# Redesigning a minibinder for a VOC family protein, swap by swap

The target is a VOC family protein from Actinomycetota.

Target sequence: MMQPVVHLELHTRDTASARDMFAELCGWRVEEIRLGAASYLAVELGGRHGGLGGGLVACAADRPTWVPYVGVRCVEETTDRARDLGATVLLEPREGRNGWRSVVSTVQGGEIAFWQPRPATGRRGR

Starting binder, 73 residues: MKKYIFEENKKENTLKEFNEDGNLLLTIHYEEDGGYYIEFSDYTKEKGISEDYLKFIFKRFMFAALYLEDLQN

Predicted complex (target, then binder):
């Protein structure tokens, strides 16, 4: 079964420089979303609305890294398979309010995140 | 650069998103069984925003919330 990339996140030491570079080069737009003192830089990647979204995250590493998020049905199962295939698990499946996430590192392609969203539910009687 | 503001209400178990003018765009309601649902504001509905754009706003909202939740842990 083919599992889609659902989000693409750039980890870099200088998010402002990356924002400016890719706005000039690709026309990408960056939006800041603030919660209290923290913020996230969401990136509008090209294409139609409803397509792939992106993000920019500050990271201390020497080299910037693109991290894809792959949507999966069961993050625990996928993480176990990745481990069996030789990947190093950097973040075991963690449950959050919006879903589950894990992160693995592969020698073939670097870091990849697995994402299992919670199912949306409608409120009856609305 | 456009800015959006999340507001969490732990008592109501909701996460709201506002634009920089203070208009509410949407609310995520988290349920005890682990589900959630989305309520779009009257402001968002009255703007005539397309279904495709609403899906984009939701995706942006979900991954921003994921990151910001991780910072709190």
């Amino acid at each position: 079964m083919m599992q889609p990339v659902v989000h693409l996140e750039l980890h870099t030491r200088d998010t402002a420089s990356a924002r400016d570079m890719f706005a000039e080069l690709c026309g990408w737009r960056v939006e800041e979303i603030r919660l209290g003192a923290a913020s996230y830089l969401a990136v509008e990647l090209g294409g139609r609305h409803g397509g792939l979204g992106g993000g920019l995250v500050a990271c201390a590493a020497d080299r910037p890294t693109w991290v894809p998020y792959v949507g999966v049905r069961c993050v625990e199962e996928t993480t176990d398979r990745a481990r069996d295939l030789g990947a190093t698990v950097l973040l075991e499946p963690r449950e959050g309010r919006n879903g589950w996430r894990s992160v693995v590192s592969t020698v073939q392609g670097g870091e990849i995140a697995f994402w299992q969203p919670r199912p949306a539910t409608g409120r009856r009687g609305r | 650069m456009k800015k959006y503001i999340f507001e969490e209400n732990k008592k109501e178990n909701t996460l709201k998103e506002f634009n920089e003018d203070g208009n509410l765009l949407l609310t995520i309601h988290y349920e005890e069984d682990g589900g959630y649902y989305i309520e779009f504001s009257d402001y968002t509905k009255e703007k005539g925003i397309s279904e495709d754009y609403l899906k984009f706003i939701f995706k942006r909202f979900m991954f921003a919330a994921l990151y910001l939740e991780d910072l709190q842990n």

Every structure and every binding outcome below is computed rather than measured, so whether any of these designs really binds is unknown.

## Y36L, Y67L and D70E

Problem: Tyr36 sits on the binder's strand 4, while Tyr67 and Asp70 lie on its helix 2. Can two aromatics become leucine, and an aspartate become the longer glutamate, in one mutant?

Solution: Together the swaps are predicted to be harmless, and the working design stays as it is. Tyr36 packs on the target's Arg118, Pro119 and Ala120; Leu36 keeps only Arg118, though its backbone hydrogen bonds to the target strand survive. Leu67 trades the target's Val57 for Ala38 and Ser39 and keeps Tyr40. Glu70 holds its salt bridge to the target's Arg101 but loses the one to Arg94. These modest gains and losses may roughly cancel.

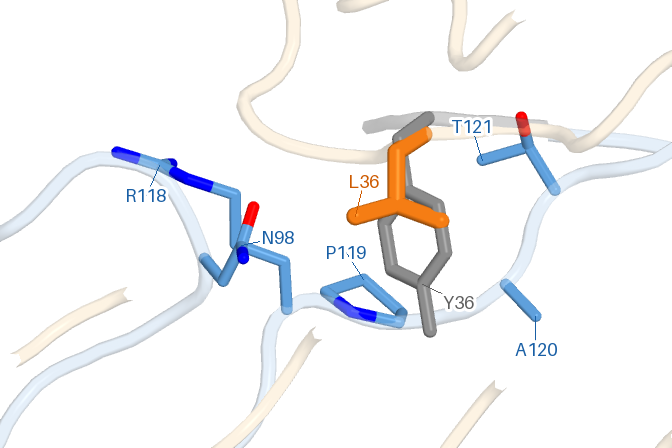
Close-up of Y36L, old side chain gray and new one orange, with the target's Asn98, Arg118, Pro119, Ala120 and Thr121 in blue. Throughout, dashed lines are the polar contacts of just the one model drawn; the text counts only contacts that most of the models share.

## F6Y and A64M

Problem: Phe6 is on the binder's strand 1 and Ala64 on helix 2. What happens when one gains a hydroxyl and the other a long, flexible side chain?

Solution: This mutant scores level with the working design, which is kept. Tyr6 does what Phe6 did, packing on the target's Ile33 and Leu35 while its backbone pairs with Arg34. Met64 still touches Ile33 but gives up Tyr40, so its extra length brings no new contact.

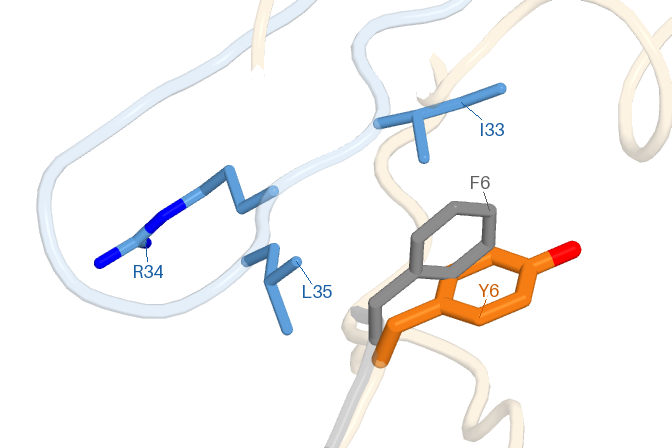
Close-up of F6Y beside the target's Ile33, Arg34 and Leu35.

## K2R and L66F

Problem: Residue 2 is in the binder's opening loop, and residue 66 is on helix 2. Does it help to exchange one positive side chain for another and a leucine for a phenylalanine?

Solution: The pair is a far better predicted binder, and both swaps join the working design. Arg2 keeps the backbone pairing with the target's Glu32, although it comes near another positive charge, Arg29. Leu66 packs on the target's Arg101 and Trp115; Phe66 holds both and adds Gly96 and Trp100. A flat aromatic ring probably suits this tryptophan-lined patch, but the swaps were never separated, so neither can claim the gain.

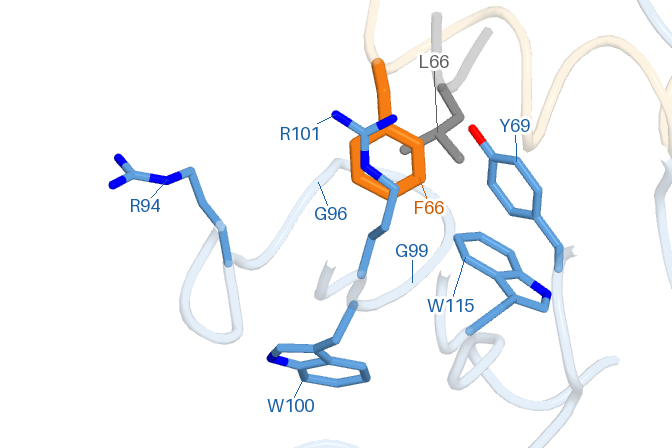
Close-up of L66F with the target's Tyr69, Arg94, Gly96, Gly99, Trp100, Arg101 and Trp115.

## F56W, R60Q and Q72N

Problem: All three positions are on helix 2. Can it take a larger aromatic at 56, a neutral amide in place of the charge at 60, and a shorter amide at 72?

Solution: Predicted affinity is much higher, and all three swaps are carried forward. Phe56 packs on the target's Glu44 and Gly53. Trp56 keeps these, adds Val43 and His49, and hydrogen-bonds to the backbone of Gly51. Gln60 stays against Ala42 but leaves Gly53. Asn72 hydrogen-bonds to the backbone of the target's Leu35, Ala37 and Ala38, where Gln72 reached only Leu35. The wider contact at 56 and the added hydrogen bonds at 72 are both plausible contributors, though the mutant can't rank them.

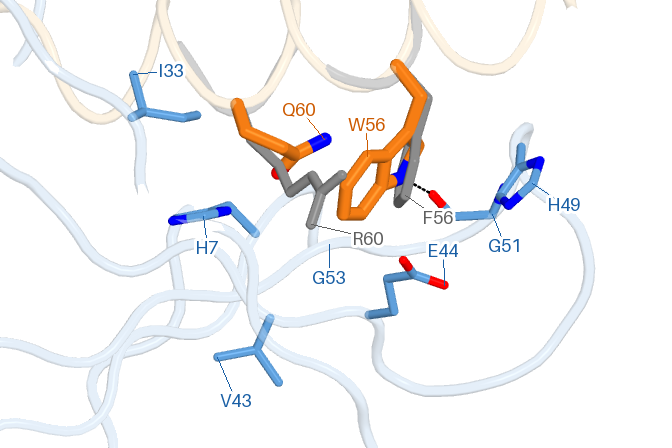
Close-up of F56W and R60Q with the target's His7, Ile33, Val43, Glu44, His49, Gly51 and Gly53.

## Y30I and N72D

Problem: Tyr30 is on the binder's strand 3, and Asn72 is near the end of helix 2. Can the first turn purely greasy and the second acidic?

Solution: The mutant scores far below the working design and is dropped. Tyr30 packs on the target's Arg97 and hydrogen-bonds to Asn98; Ile30 holds neither. Asp72 loses all the hydrogen bonds Asn72 makes to the target's backbone. Isoleucine's side chain cannot hydrogen-bond, which likely hurts beside polar Asn98, but the two losses arrive together and can't be weighed apart.

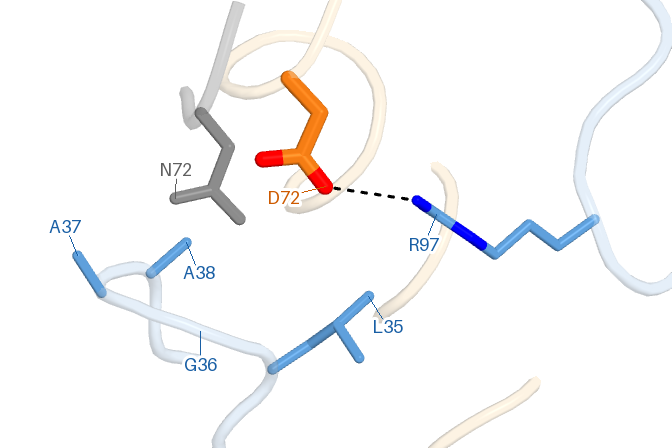
Close-up of N72D with the target's Leu35, Gly36, Ala37, Ala38 and Arg97.

## E31N

Problem: The binder's own Glu31 is on strand 3, at the edge of the interface. Does its negative charge matter?

Solution: Apparently not: the swap is predicted to be harmless, and the working design is unchanged. Glu31 has only a faint contact with the target's Thr121, whereas Asn31 hydrogen-bonds to it. One hydrogen bond at the rim may simply be worth little.

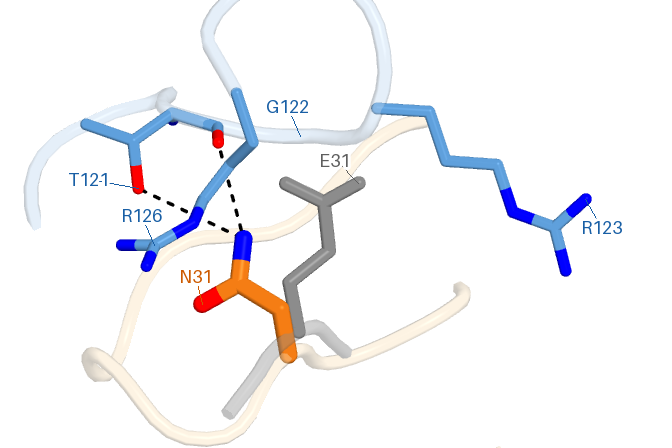
Close-up of E31N with the target's Thr121, Gly122, Arg123 and Arg126.

## E8I, F61Y and M62R

Problem: Glu8 is on strand 1; Phe61 and Met62 are neighbors on helix 2. What if the first loses its charge, the second gains a hydroxyl and the third becomes positive?

Solution: This combination is expected to reduce affinity, so it is set aside. Glu8 forms a salt bridge with the target's Arg97, and Ile8 can only pack there. Tyr61 keeps the target's Ile33 but loses Leu35. Arg62 touches the same Asn98 and Trp115 as Met62. Losing the charge pair at 8 is one likely cost, though no swap is isolated.

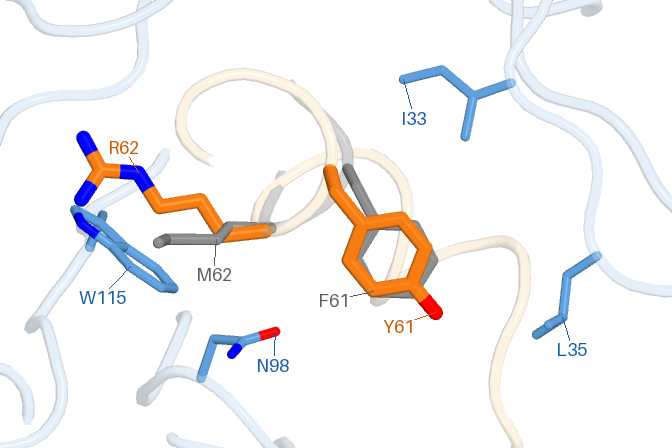
Close-up of F61Y and M62R with the target's Ile33, Leu35, Asn98 and Trp115.

## Y53K

Problem: Tyr53 is on helix 2, facing an acidic part of the target. Would a lysine serve as well?

Solution: It does about as well by prediction, and the working design stays put. Tyr53 hydrogen-bonds to the target's Glu31 and packs on His49. Lys53 still packs on His49 and forms salt bridges with Glu31 and Glu44. Positive charge fits this acidic spot, perhaps just offsetting the lost aromatic ring.

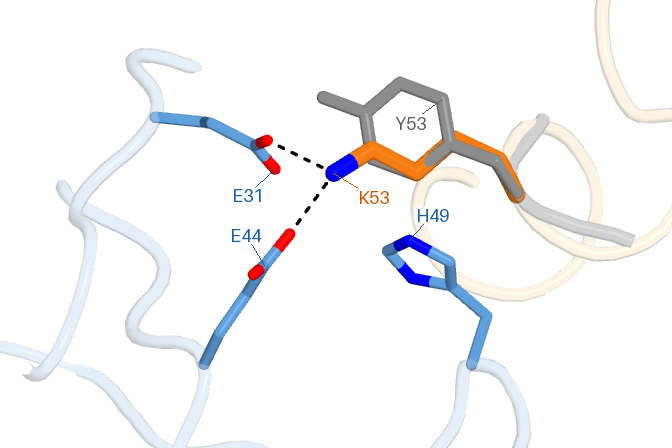
Close-up of Y53K with the target's Glu31, Glu44 and His49.

## L68A

Problem: Leu68 is on helix 2. How much of its side chain is needed?

Solution: More than alanine offers: the mutant is a poorer predicted binder and is not kept. Leu68 packs on the target's Leu35, Ala38, Ser39 and Tyr40, while Ala68 has only a weak contact with Ala38. As the sole swap, it points to the lost greasy bulk as the probable cause.

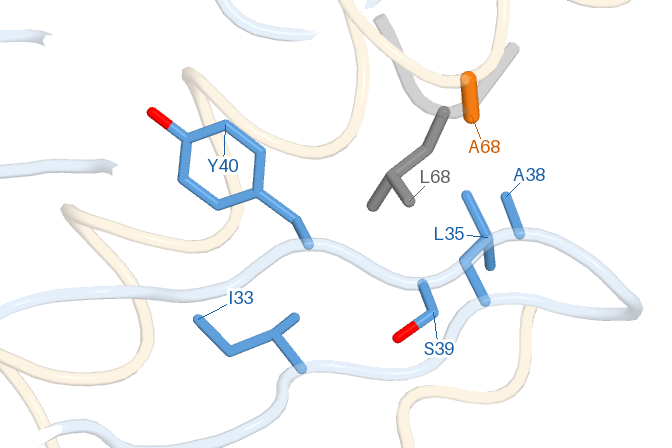
Close-up of L68A with the target's Ile33, Leu35, Ala38, Ser39 and Tyr40.

## Y30Q and Y53H

Problem: Here strand 3's Tyr30 becomes an amide, and helix 2's Tyr53 becomes a smaller ring. Can polar side chains stand in for both tyrosines?

Solution: The mutant scores below the working design, which remains. Gln30 has only weak contact with the target's Arg97 and Asn98, and Tyr30's hydrogen bond to Asn98 is gone. His53 keeps the hydrogen bond to Glu31 and the packing on His49, and adds a hydrogen bond to His49. The weakened contact at 30 is the likelier culprit, but that remains an inference.

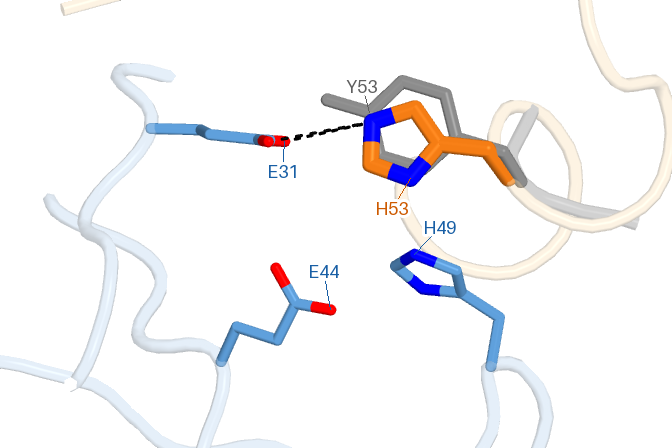
Close-up of Y53H with the target's Glu31, Glu44 and His49.

## R2E and I57F

Problem: What if the opening loop's Arg2 turns negative while helix 2's Ile57 grows into a phenylalanine?

Solution: Predicted affinity is lower, and neither swap is adopted. Residue 2 keeps its backbone pairing with the target's Glu32, and Phe57 packs on Ile33 as well as Glu31. Tyr53, however, loses its hydrogen bond to the target's Glu31. A negative side chain near the target's Glu31 and Glu32 is probably repelled, though Phe57 may share the blame.

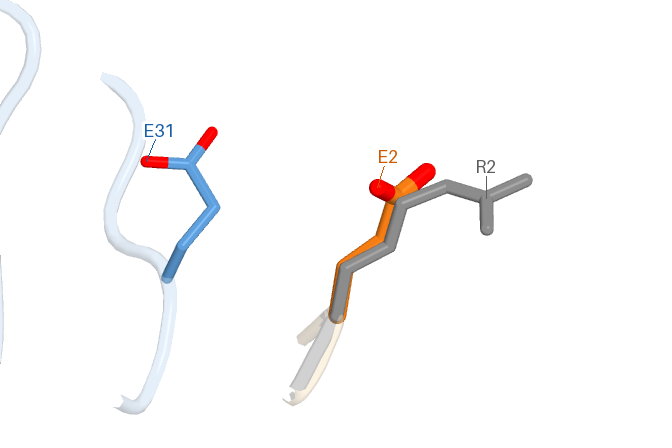
Close-up of R2E with the target's Glu31.

## M62Q

Problem: Met62, on helix 2, lies against one polar and one aromatic target residue. Would a neutral amide be a better match than a greasy thioether?

Solution: Yes, the swap is predicted to be helpful, and Gln62 enters the working design. The direct contacts barely explain this: Met62 and Gln62 both pack on the target's Asn98 and Trp115. Nearby, Phe66 gains Glu95 and loses Trp115. Gln62's polarity may simply suit Asn98 better.

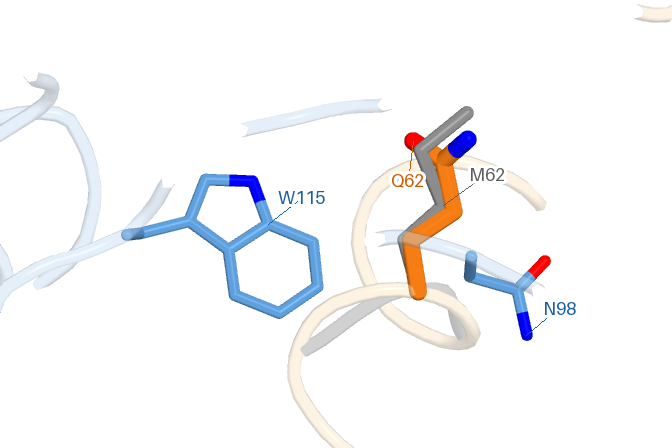
Close-up of M62Q with the target's Asn98 and Trp115.

## G34Y

Problem: Gly34 is on strand 4 and has no side chain. Could a large aromatic capture extra surface?

Solution: It does touch more, yet the mutant is a poorer predicted binder and is dropped. Gly34 only grazes the target's Arg118 and Pro119, while Tyr34 packs on Trp100 and Arg118. New salt bridges even appear from the binder's Glu8 and Glu31. The contacts don't explain the loss; a strain they don't show is possible.

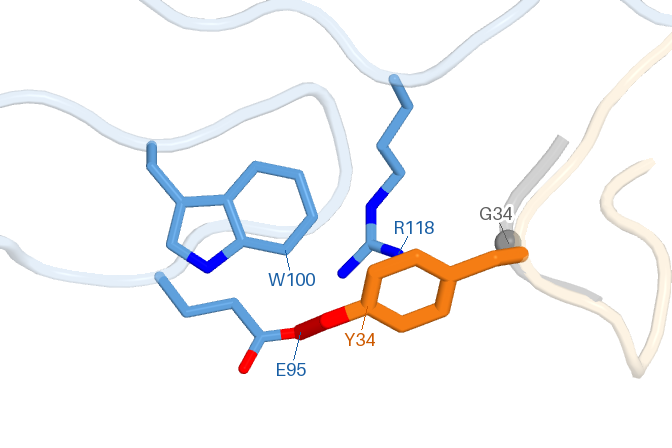
Close-up of G34Y with the target's Glu95, Trp100 and Arg118.

## I5V

Problem: Ile5 is on strand 1. Does trimming it slightly matter?

Solution: The swap is predicted to be harmless, and the working design keeps Ile5. Both side chains pack on the target's Arg34, as might be expected of two such similar greasy residues.

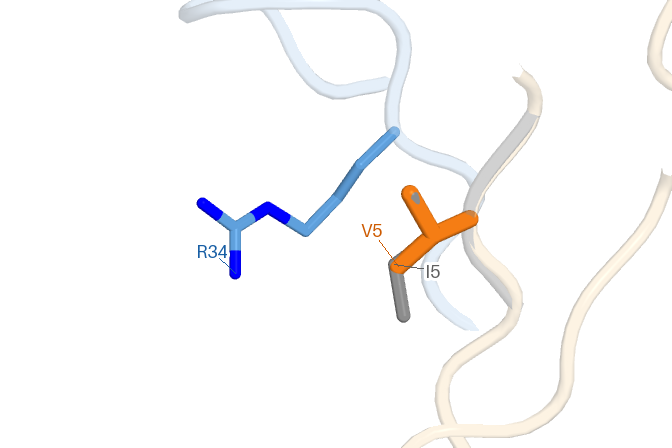
Close-up of I5V with the target's Arg34.

## R2H, E8V and I57V

Problem: This mutant alters the opening loop at 2, strand 1 at 8 and helix 2 at 57. Can it bear a weaker base, a lost acid and a smaller greasy side chain?

Solution: It scores below the working design, which is retained. His2 keeps the backbone pairing with the target's Glu32. Val8 swaps Leu35 for Arg97. Val57 loses Glu31 and has only slight contact with Ile33, where Ile57 packs on both. The thinner contact at 57 is a reasonable suspect, but the three swaps can't be told apart.

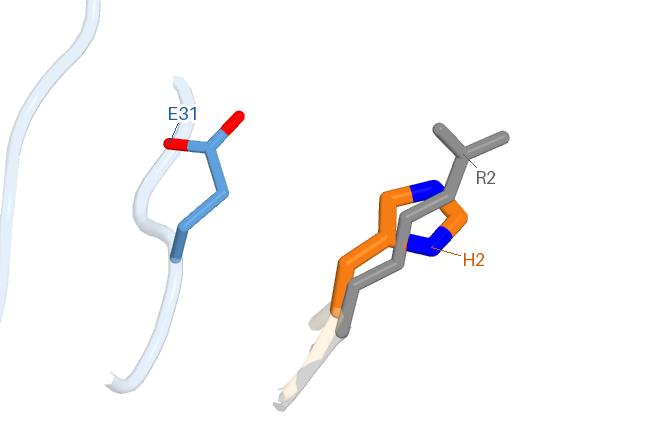
Close-up of R2H with the target's Glu31.

## Y30P, G35F and Y36L

Problem: These swaps fall on strands 3 and 4. Can the sheet accept a proline at 30, a bulky ring at 35 and a leucine at 36?

Solution: Predicted affinity is far lower, and all three are rejected. The binder settles differently on the target. Pro30 still packs on Arg97 but loses the hydrogen bond to Asn98; Phe35 packs on Arg123 and Arg124; Leu36 loses every steady contact, including the backbone pairing with Pro119 and Thr121. Y36L was tolerated in an earlier combination, so proline, which disrupts strand pairing, or the bulk at 35 may be to blame.

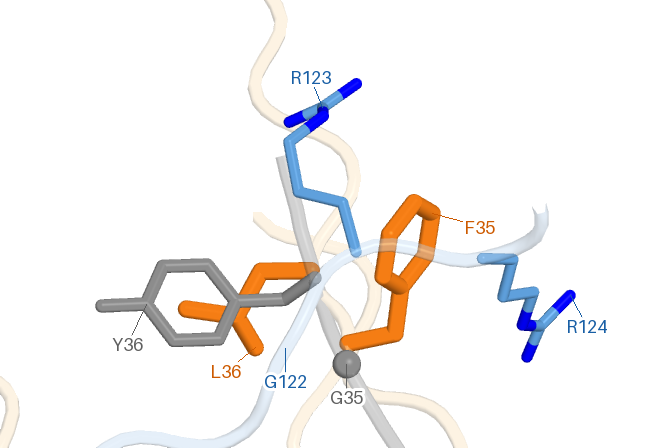
Close-up of G35F and Y36L, the old binder laid onto the new pose, with the target's Gly122, Arg123 and Arg124.

## D52Y, Q60I and Q62E

Problem: All three swaps are on helix 2. Can it gain an aromatic at 52, a greasy side chain at 60 and a negative charge at 62?

Solution: The mutant is a far poorer predicted binder, and the working design stands. Tyr52 does gain hydrogen bonds to the target's Glu31 and Glu44, and Glu62 gains one to Trp115. But Ile60 gives up Gln60's hydrogen bond to His7 and its packing on Ala42, turning to Ile33 instead. Elsewhere, Lys3 loses its salt bridge to the target's Glu32. The polar link lost at 60 may matter, but the blame can't be divided.

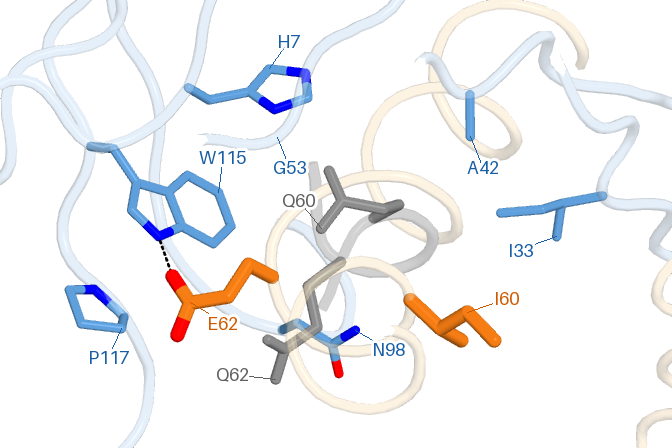
Close-up of Q60I and Q62E with the target's His7, Ile33, Ala42, Gly53, Asn98, Trp115 and Pro117.

## Y30D and F40H

Problem: Strand 3's Tyr30 lies near positive target residues. Would an aspartate do better there, with strand 4's Phe40 changed to histidine?

Solution: No, the pair is expected to reduce affinity and is not kept. Asp30 forms salt bridges with the target's Arg97 and Arg118 but loses the hydrogen bond to Asn98. Residue 40 has no steady target contact either way. The new charge pairs apparently don't make up for the missing tyrosine, if position 30 is indeed the cause.

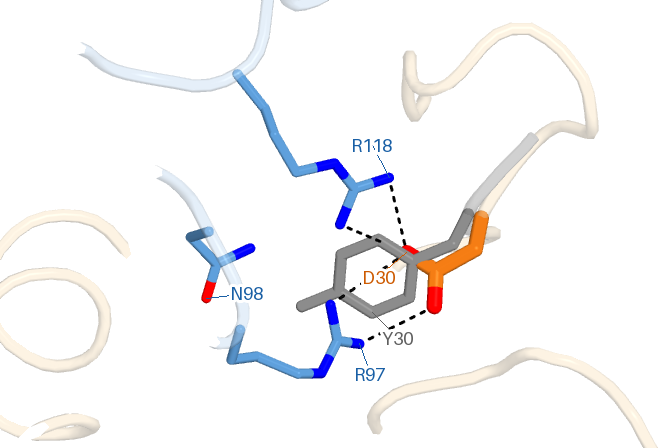
Close-up of Y30D with the target's Arg97, Asn98 and Arg118.

## L68G

Problem: What if helix 2's Leu68 loses its side chain altogether?

Solution: The swap is predicted to be very harmful, and Leu68 stays. The modelled complex is too uncertain for its contacts to be read. Leu68's packing on Leu35, Ala38, Ser39 and Tyr40 has no side chain to replace it, and glycine also tends to loosen a helix.

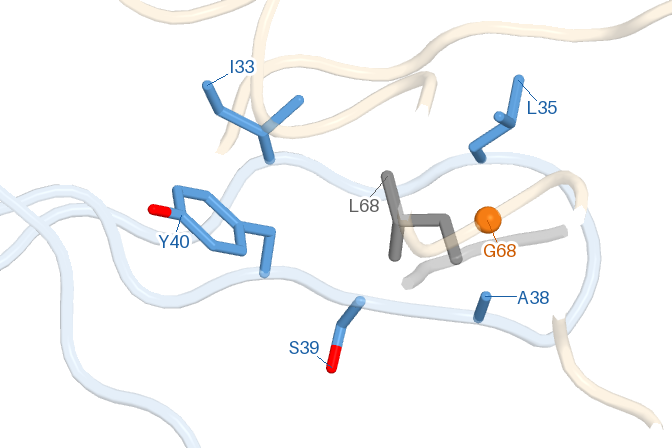
Close-up of L68G with the target's Ile33, Leu35, Ala38, Ser39 and Tyr40.

## The design that comes out on top

The best predicted binder is the M62Q mutant, which also carries K2R, L66F, F56W, R60Q and Q72N. It scores far above the start.

Final binder: MRKYIFEENKKENTLKEFNEDGNLLLTIHYEEDGGYYIEFSDYTKEKGISEDYLKWIFKQFQFAAFYLEDLNN

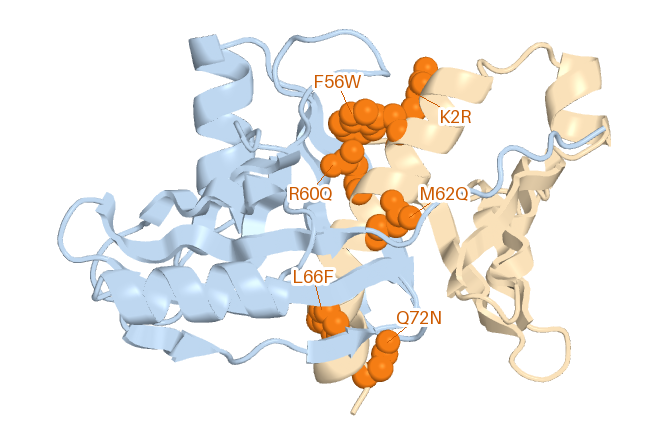
The whole final complex, target pale blue and binder pale orange, with the side chains that differ from the start as orange spheres.

## What this target wants from a binder

The predictions favor a binder whose helix 2 carries most of the interface. The firmest lesson is at 68: keep a large greasy side chain against the target's Leu35, Ala38, Ser39 and Tyr40, since alanine costs affinity and glycine costs more. At 62, a neutral amide beats methionine; arginine and glutamate appeared only in losing combinations.

Broad aromatics at 56 and 66, and asparagine at 72 reaching the target's backbone, came in with large predicted gains, but always in company. Gln60 did too, and its link to the target's His7 looks worth keeping.

On the strands, tyrosine at 30 is the safest choice: all four replacements lost its hydrogen bond to Asn98 and scored lower, though never alone. Glycine at 34 should stay small. In the opening loop, arginine at 2 looks preferable to glutamate or histidine near the target's acidic Glu31 and Glu32, again without an isolated test.

Some positions leave room: valine at 5, asparagine at 31 and lysine at 53 all appear harmless. Above all, the predictions warn against counting contacts alone, because Tyr34 gained several and still lost.